A tryptophan on one helix of the target, an acetyltransferase family protein from Actinomycetes, sat at the heart of this binding site. The starting design, a 90-residue minibinder, surrounded its ring with leucine, phenylalanine, tyrosine and serine side chains, and laid a strand along the edge of the target's sheet.

Target sequence: MRRAHDDAEVRSWFSHVVVPRYETWVATFGGSVVGLLALDGEELDQLYLDPAWRGRGLGDRFIALAKRRRPDGLTLWTFQVNEPARRFYERHGFAAVERTDGSRNEEREPDIRYLWRP

Starting binder: ELEREPVEVRGEPGEVELENFNPREPGERRPSPERIRAVREANRLLLGAARRLDEAFAAYRRGDLRPFLSRAMRLESSSFREYVERLRRR

Backbone model:
Amino acid sequence: MRRAHDDAEVRSWFSHVVVPRYETWVATFGGSVVGLLALDGEELDQLYLDPAWRGRGLGDRFIALAKRRRPDGLTLWTFQVNEPARRFYERHGFAAVERTDGSRNEEREPDIRYLWRP
Amino acid sequence: ELEREPVEVRGEPGEVELENFNPREPGERRPSPERIRAVREANRLLLGAARRLDEAFAAYRRGDLRPFLSRAMRLESSSFREYVERLRRR
């Protein structure tokens, strides 16, 4: 099995959990999907951008959308080592509220809990 | 748009559309062919992101932080872990 994210398992999870259960938004350009936002209640569960779409404005648009869809607040996890993501969320008003040693996540890497309140 | 710089956006005419592709109401029953294609494309995007994340952690464990310094990507998901754990027990 691959280390943390086996392709078949990711595909299965997306099809059986994300699509049917989460509020999912896609960013499209010319009919092609270039970004994904998935909300599970107040949890910002997934935010991905196609790497070829380096425009930082798409991330801003997704966060603005997430805040409109969840006006009472949002939470998320990201990895402590992922400084670009942390700067992005902090710029958008998220605050760190918990750090972990990562023992409970699939990657076994230290992560950090962010919270946004209006 | 605060992160967007005009000259760095490769997209035409600067407009990427954001659309919900899940049923929002319980009665919505049939996905259109366009939605089915969008779901498949979104899955491909997520698979690529997961692979890049695994590669980034592999490099990080070897002492190379560059993949993380260039990434604006998340994540673990408790639902992914729970789902996969159930799948593997079968």
């Amino acid at each position: 099995m691959r280390r943390a994210h086996d392709d078949a398992e990711v595909r299965s999870w997306f099809s059986h959990v994300v699509v049917p259960r989460y509020e999912t938004w896609v960013a499209t350009f010319g009919g092609s999907v270039v970004g994904l936002l998935a909300l599970d209640g107040e949890e910002l569960d997934q935010l991905y951008l196609d790497p070829a779409w380096r425009g930082r404005g798409l991330g801003d648009r997704f966060i603005a959308l997430a805040k409109r869809r969840r006006p009472d607040g949002l939470t998320l996890w990201t990895f402590q080592v992922n400084e670009p993501a942390r700067r992005f969320y902090e710029r958008h008003g998220f605050a760190a509220v918990e750090r972990t040693d990562g023992s409970r996540n699939e990657e076994r890497e230290p992560d950090i809990r962010y919270l946004w309140r209006p | 748009e605060l992160e967007r710089e005009p000259v760095e956006v490769r997209g035409e005419p600067g407009e990427v559309e954001l659309e919900n592709f899940n049923p929002r109401e319980p009665g919505e029953r049939r996905p259109s062919p366009e939605r089915i294609r969008a779901v498949r494309e979104a899955n491909r995007l997520l698979l690529g992101a997961a692979r890049r994340l695994d590669e980034a952690f592999a490099a990080y464990r070897r002492g190379d932080l560059r993949p993380f310094l260039s990434r604006a990507m998340r994540l673990e998901s408790s639902s992914f872990r729970e789902y996969v754990e159930r799948l593997r027990r079968r």

Every structure here, and every gain, loss or tie in binding, was computed rather than measured. Each mutant was built on the best design so far, called the baseline, and its substitutions were carried forward only if it outperformed that design.

## Val16Leu

Val16Leu, in the loop before the binder's second strand, left predicted binding about the same. Valine had rested against the target's Ala27, Phe29 and Trp53. Leucine kept the aromatic partners and traded Ala27 for Leu58, while the backbone hydrogen bond to target Arg61 disappeared.

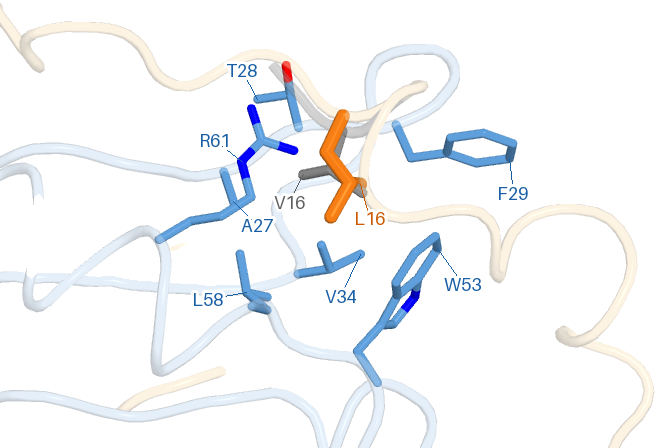
Val16Leu near target Ala27, Phe29, Trp53 and Leu58, with the old side chain in gray, the new one in orange and target residues in blue. Dashes in these pictures mark polar contacts in a single prediction; the description keeps to bonds found in a majority of the models.

## Glu3Asp

Shortening an acidic side chain near the binder's N-terminus with Glu3Asp made little difference to predicted binding. Neither version of this loop residue held a consistent contact with the target.

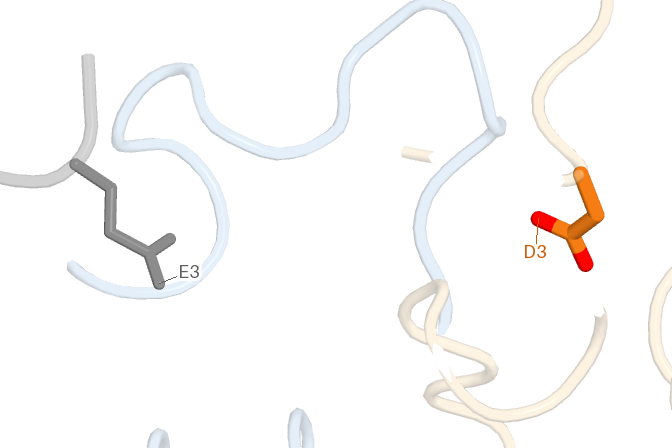
Glu3Asp, with the old binder laid onto the new pose and no target residue close enough to draw.

## Arg61Lys

Arg61Lys, in the binder's first helix, was predicted to be neutral for binding. Arginine had formed a salt bridge with target Glu109, which the shorter lysine only grazed. That bridge appeared dispensable, at least with the positive charge retained.

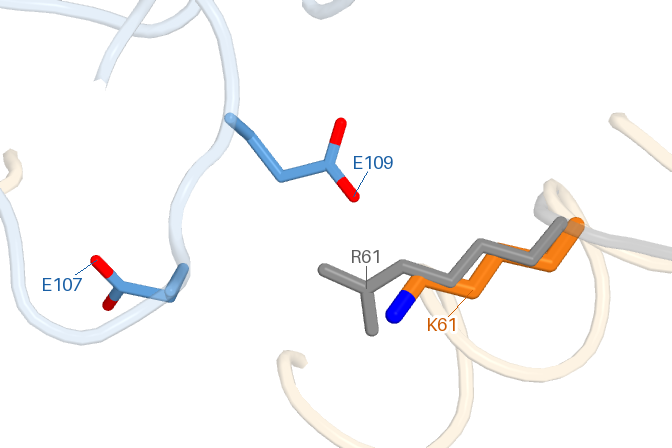
Arg61Lys beside target Glu107 and Glu109.

## Ala38Tyr and Phe80Leu

This mutant combined Ala38Tyr in the first helix with Phe80Leu in the third, and predicted binding held level. Where alanine had only brushed target Val33, tyrosine lay against Val26, Thr28 and Val33. Leucine kept phenylalanine's contacts with target His5 and Trp13 but lost Val10 and Glu106. A gain may have offset a loss, though neither substitution was tested alone.

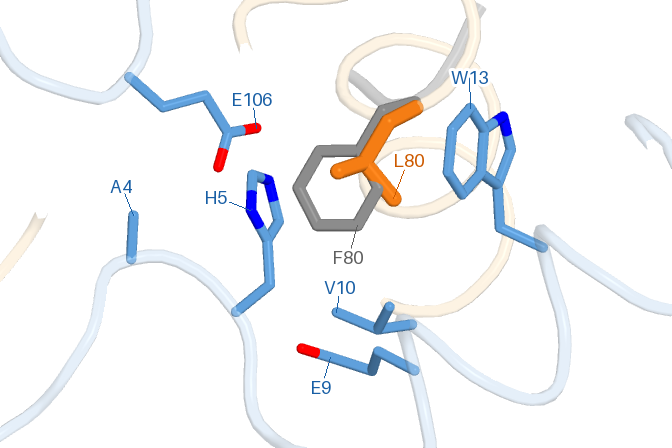
Phe80Leu among target His5, Val10, Trp13 and Glu106.

## Ala38Leu

Ala38Leu, in the first helix, was predicted to improve binding and entered the baseline. Leucine made only glancing contact with target Thr28, Gly31 and Val33, but the neighboring binder Arg37 gained a hydrogen bond to the backbone of target Gly31. The larger side chain may have helped this part of the helix settle against the target, since its own contacts explained little.

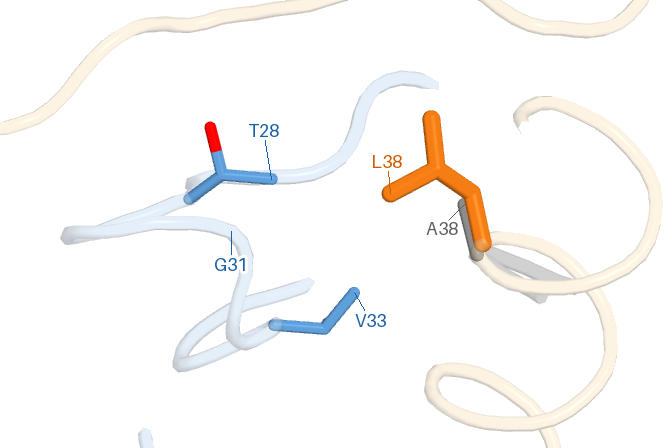
Ala38Leu facing target Thr28, Gly31 and Val33.

## Asn20Leu and Leu47Arg

Predicted binding was weaker with Asn20Leu in the second strand and Leu47Arg in the first helix, so the pair was dropped. Leucine stayed against target Trp25 but could not supply asparagine's hydrogen bond to the backbone of target Thr24. Arginine retained contact with target Asp7 and Val10 while bringing a positive charge close to Arg11. The lost bond or the repulsion could have been costly, and this mutant could not separate them.

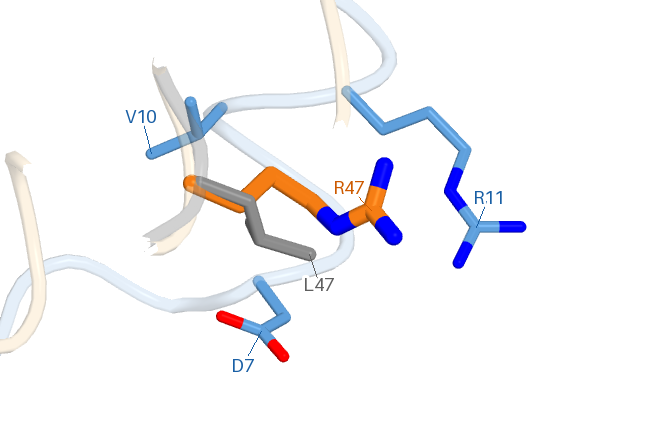
Leu47Arg beside target Asp7, Val10 and Arg11.

## Leu69Tyr

In the second helix, Leu69Tyr had no clear effect on predicted binding. Leucine had scarcely reached target Pro84, whereas tyrosine leaned on both Glu83 and Pro84. Covering more of this surface brought no evident reward.

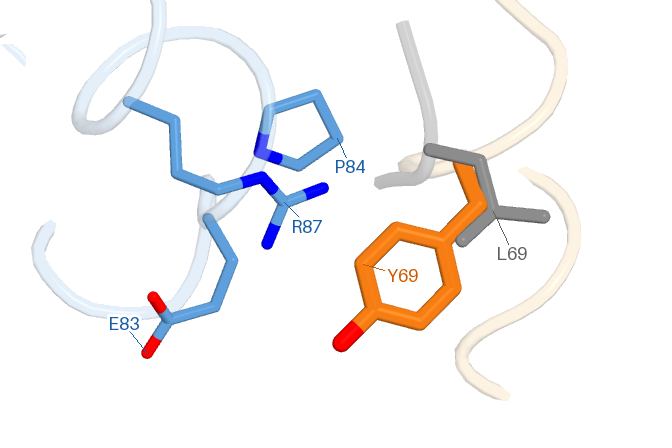
Leu69Tyr near target Glu83, Pro84 and Arg87.

## Phe21Ile

Predicted binding was stronger with Phe21Ile, just past the second strand, and this mutant became the baseline. Both residues paired their backbone with target Thr24 and nestled against Thr24 and Val26, so the local contacts did not explain the gain. Beta-branched isoleucine favors an extended backbone, which may have suited the end of the strand. Elsewhere, binder Leu46 gained contact with target Val10, and binder Tyr83 lost its hydrogen bond to target His16.

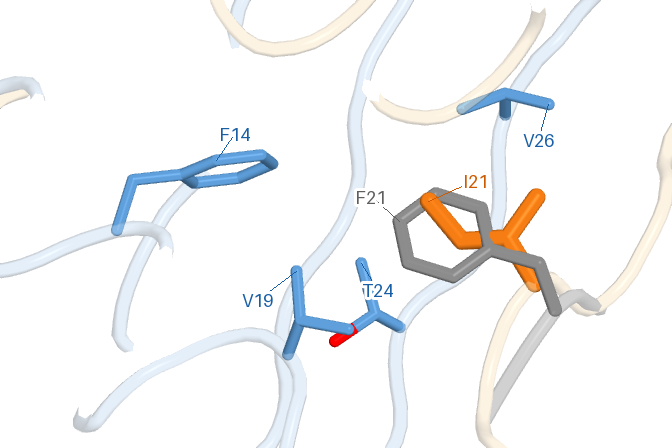
Phe21Ile among target Phe14, Val19, Thr24 and Val26.

## Phe68Val

Phe68Val, in the second helix, left predicted binding essentially unchanged. The ring had covered target Val81 and Asn82, while valine only skimmed Val81. New contacts elsewhere, including binder Arg71 against target Phe88, may have compensated.

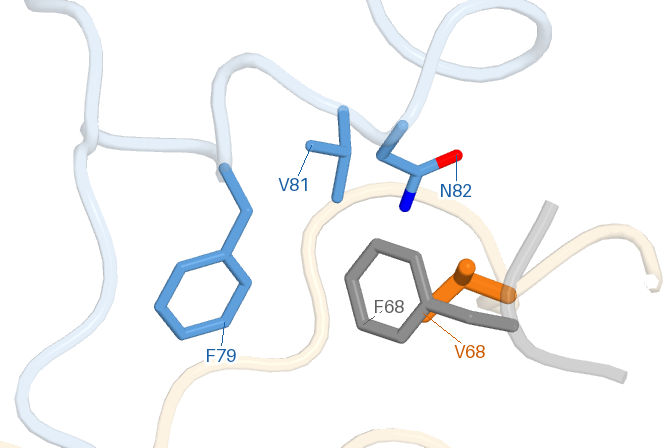
Phe68Val near target Phe79, Val81 and Asn82.

## Arg74Phe

The Arg74Phe mutant, altered in the loop after the second helix, roughly matched the baseline in predicted binding. Arginine's hydrogen bonds to the backbone of target Leu44, Asp45 and Trp77 gave way to ring contacts with His5 and Gln46. Binder Leu75 also met target Tyr89, suggesting that the loop could exchange polar contacts for packing.

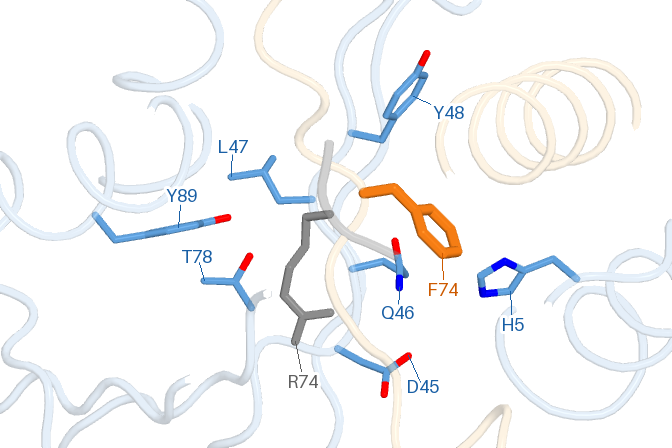
Arg74Phe among target His5, Asp45, Gln46 and Tyr48.

## Asn43Trp and Ala49Met

Together, Asn43Trp and Ala49Met in the first helix were predicted to impair binding, and neither was kept. Their target partners stayed the same: Arg11 and Phe14 for position 43, and Tyr48 for position 49. However, binder Leu46 lost contact with target Val10, and binder Asn20 lost its hydrogen bond to the backbone of target Thr24. Added bulk at either position may have shifted the binder's fit.

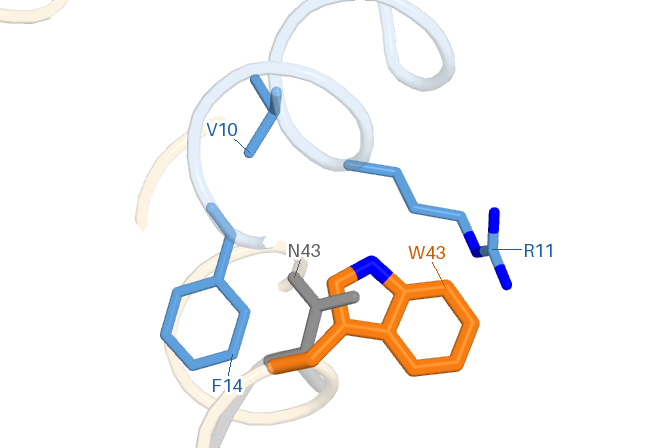
Asn43Trp beside target Val10, Arg11 and Phe14.

## Ala72Ser

Predicted binding hardly moved with Ala72Ser, in the loop after the second helix. Alanine's contact with target Pro84 was replaced by a hydrogen bond from the serine's backbone to target Arg54, apparently an even exchange.

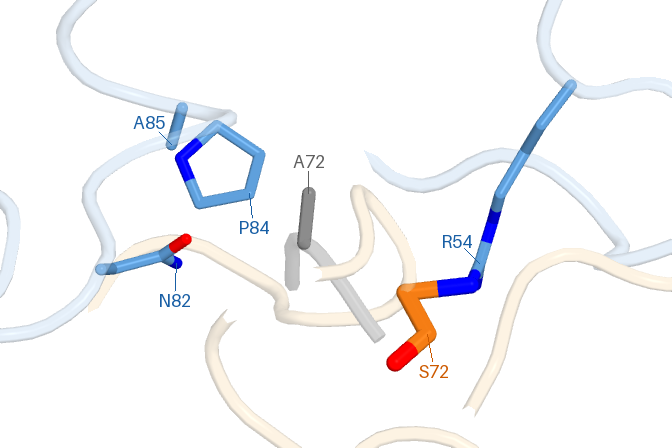
Ala72Ser near target Arg54, Asn82 and Pro84.

## Glu8Gln

Glu8Gln removed a charge from an early binder loop and was neutral for predicted binding. Glutamate had no stable partner, whereas glutamine's backbone formed a hydrogen bond with target Arg61. Binder Val16 lost its own bond to that arginine, so the interaction seemed simply to have moved.

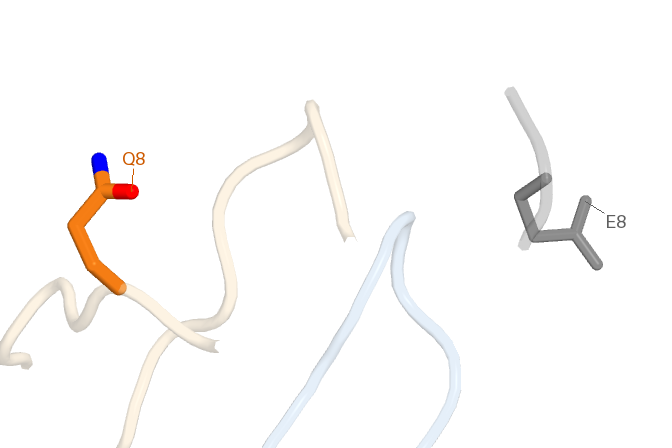
Glu8Gln, with the old binder overlaid on the new pose and no target residue near enough to show.

## Asn43Leu

Asn43Leu, in the first helix, produced no appreciable change in predicted binding. Like asparagine, leucine sat against target Arg11 and Phe14. Binder Asn20 again lost its hydrogen bond to target Thr24, so that loss alone seemed insufficient to explain the earlier setbacks.

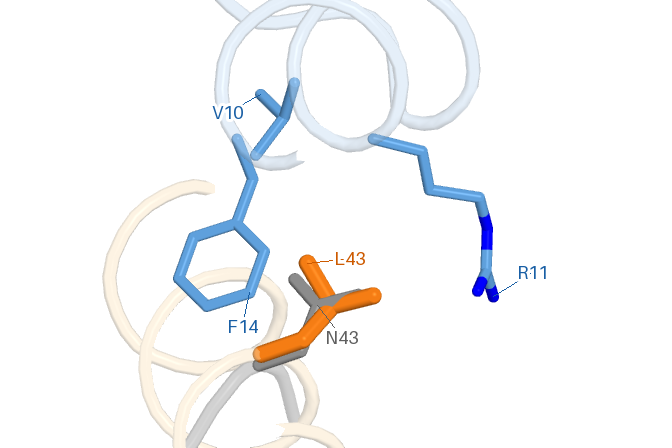
Asn43Leu beside target Val10, Arg11 and Phe14.

## Leu47Arg

On its own, Leu47Arg left predicted binding about where it was. Arginine preserved this first-helix position's contacts with target Asp7 and Val10 and added a salt bridge to Asp7, perhaps balancing repulsion from target Arg11. This cast suspicion on Asn20Leu in the earlier pair, although the baseline had changed in between.

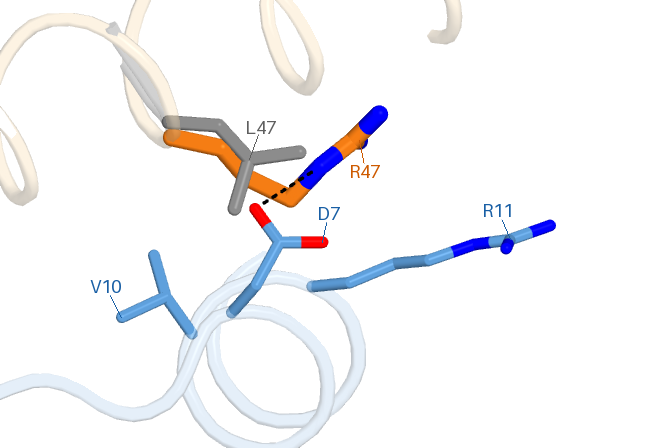
Leu47Arg with target Asp7, Val10 and Arg11.

## Arg74Leu

Arg74Leu was predicted neither to improve nor to impair binding. The loop again gave up its hydrogen bonds to the target backbone, this time for contact with target Tyr48. Next door, binder Leu75 settled against target Leu44, Asp45 and Tyr89, which may have made up the difference.

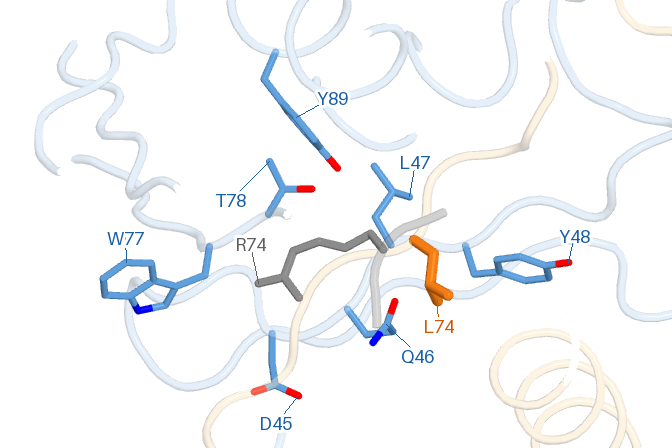
Arg74Leu among target Asp45, Tyr48, Trp77 and Tyr89.

## Glu19Ile and Leu69Arg

Glu19Ile in the second strand and Leu69Arg in the second helix were jointly predicted to improve binding, and both joined the baseline. Isoleucine preserved the backbone pairing with target Val26 and replaced a hydrogen bond to target Thr28 with packing against it. Arginine, like the leucine before it, only grazed target Pro84.

Farther away, binder Glu3 met target Trp25, binder Glu5 formed a salt bridge with target Arg68, and binder Val7 reached target Arg61. Isoleucine's preference for strands offered a plausible explanation, but neither substitution could be credited alone.

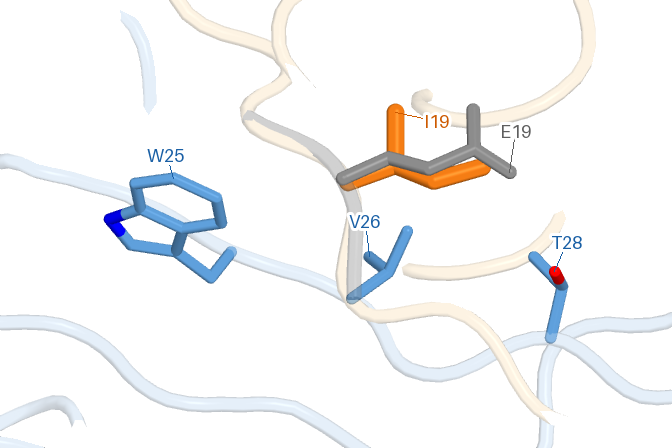
Glu19Ile alongside target Trp25, Val26 and Thr28.

## Arg10Asn and Glu12Val

With Arg10Asn and Glu12Val, both in the loop between the binder's first two strands, predicted binding was weaker, and the baseline stood. Arginine had lain against target Arg56 and formed hydrogen bonds with the backbone of Gly55 and Arg56. Glutamate had made a salt bridge to the same arginine and touched target Phe29 and Trp53. Neither replacement held a lasting contact, suggesting that the pair had loosened the loop from the target.

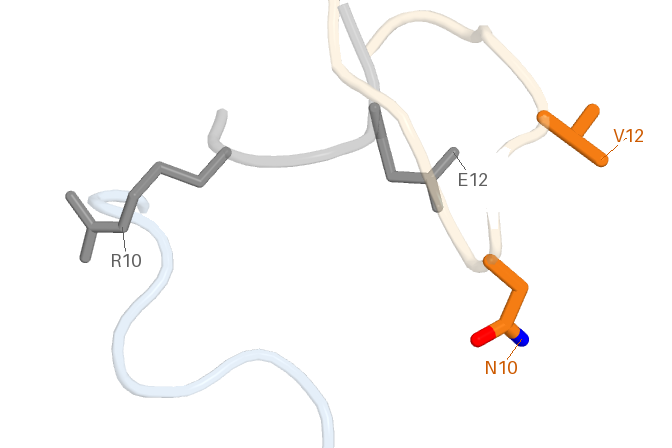
Arg10Asn and Glu12Val, with the old binder laid onto the new pose and no target residue close enough to draw.

## What the predictions favored

The best design carried Glu19Ile, Phe21Ile, Ala38Leu and Leu69Arg, and its predicted binding was far stronger than that of the start, with a confidently modelled interface.

Final binder: ELEREPVEVRGEPGEVELININPREPGERRPSPERIRLVREANRLLLGAARRLDEAFAAYRRGDLRPFRSRAMRLESSSFREYVERLRRR

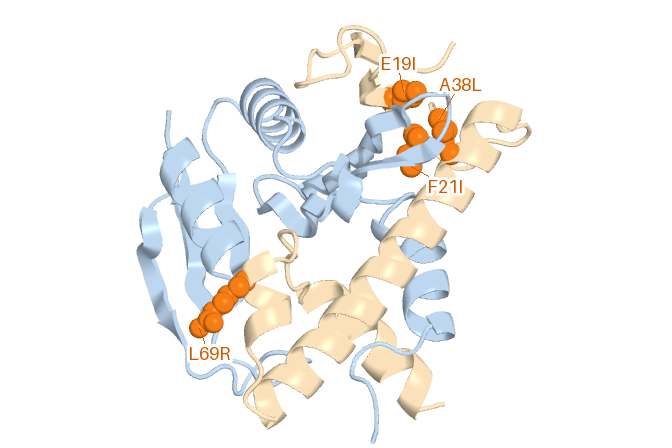
The final complex, with the target in pale blue, the binder in pale orange and side chains that differ from the start as orange spheres.

The predictions favored a binder that paired its backbone at positions 17, 19 and 21 with target Thr28, Val26 and Thr24. Along this edge, isoleucine was preferred to phenylalanine at 21, and isoleucine at 19 was part of a favorable pair. Nearby, leucine was preferred to alanine at 38.

Hydrophobic side chains carried much of the remaining modelled interface, though many were never varied. Binder Leu18 lay against target Ala27, Phe62 and Leu65, while binder Leu46, Phe80 and Tyr83 enclosed the target's central Trp13, with binder Ser79 supplying a hydrogen bond. Charged side chains suited the early loop, where binder Arg10 and Glu12 engaged target Arg56.

The changes to avoid, according to the predictions, all came in pairs: removing those two loop charges, placing tryptophan at 43 with methionine at 49, and combining leucine at 20 with arginine at 47. Binder positions 16, 61, 68 and 74 tolerated the substitutions tried, and an extra contact or salt bridge did not by itself ensure stronger predicted binding.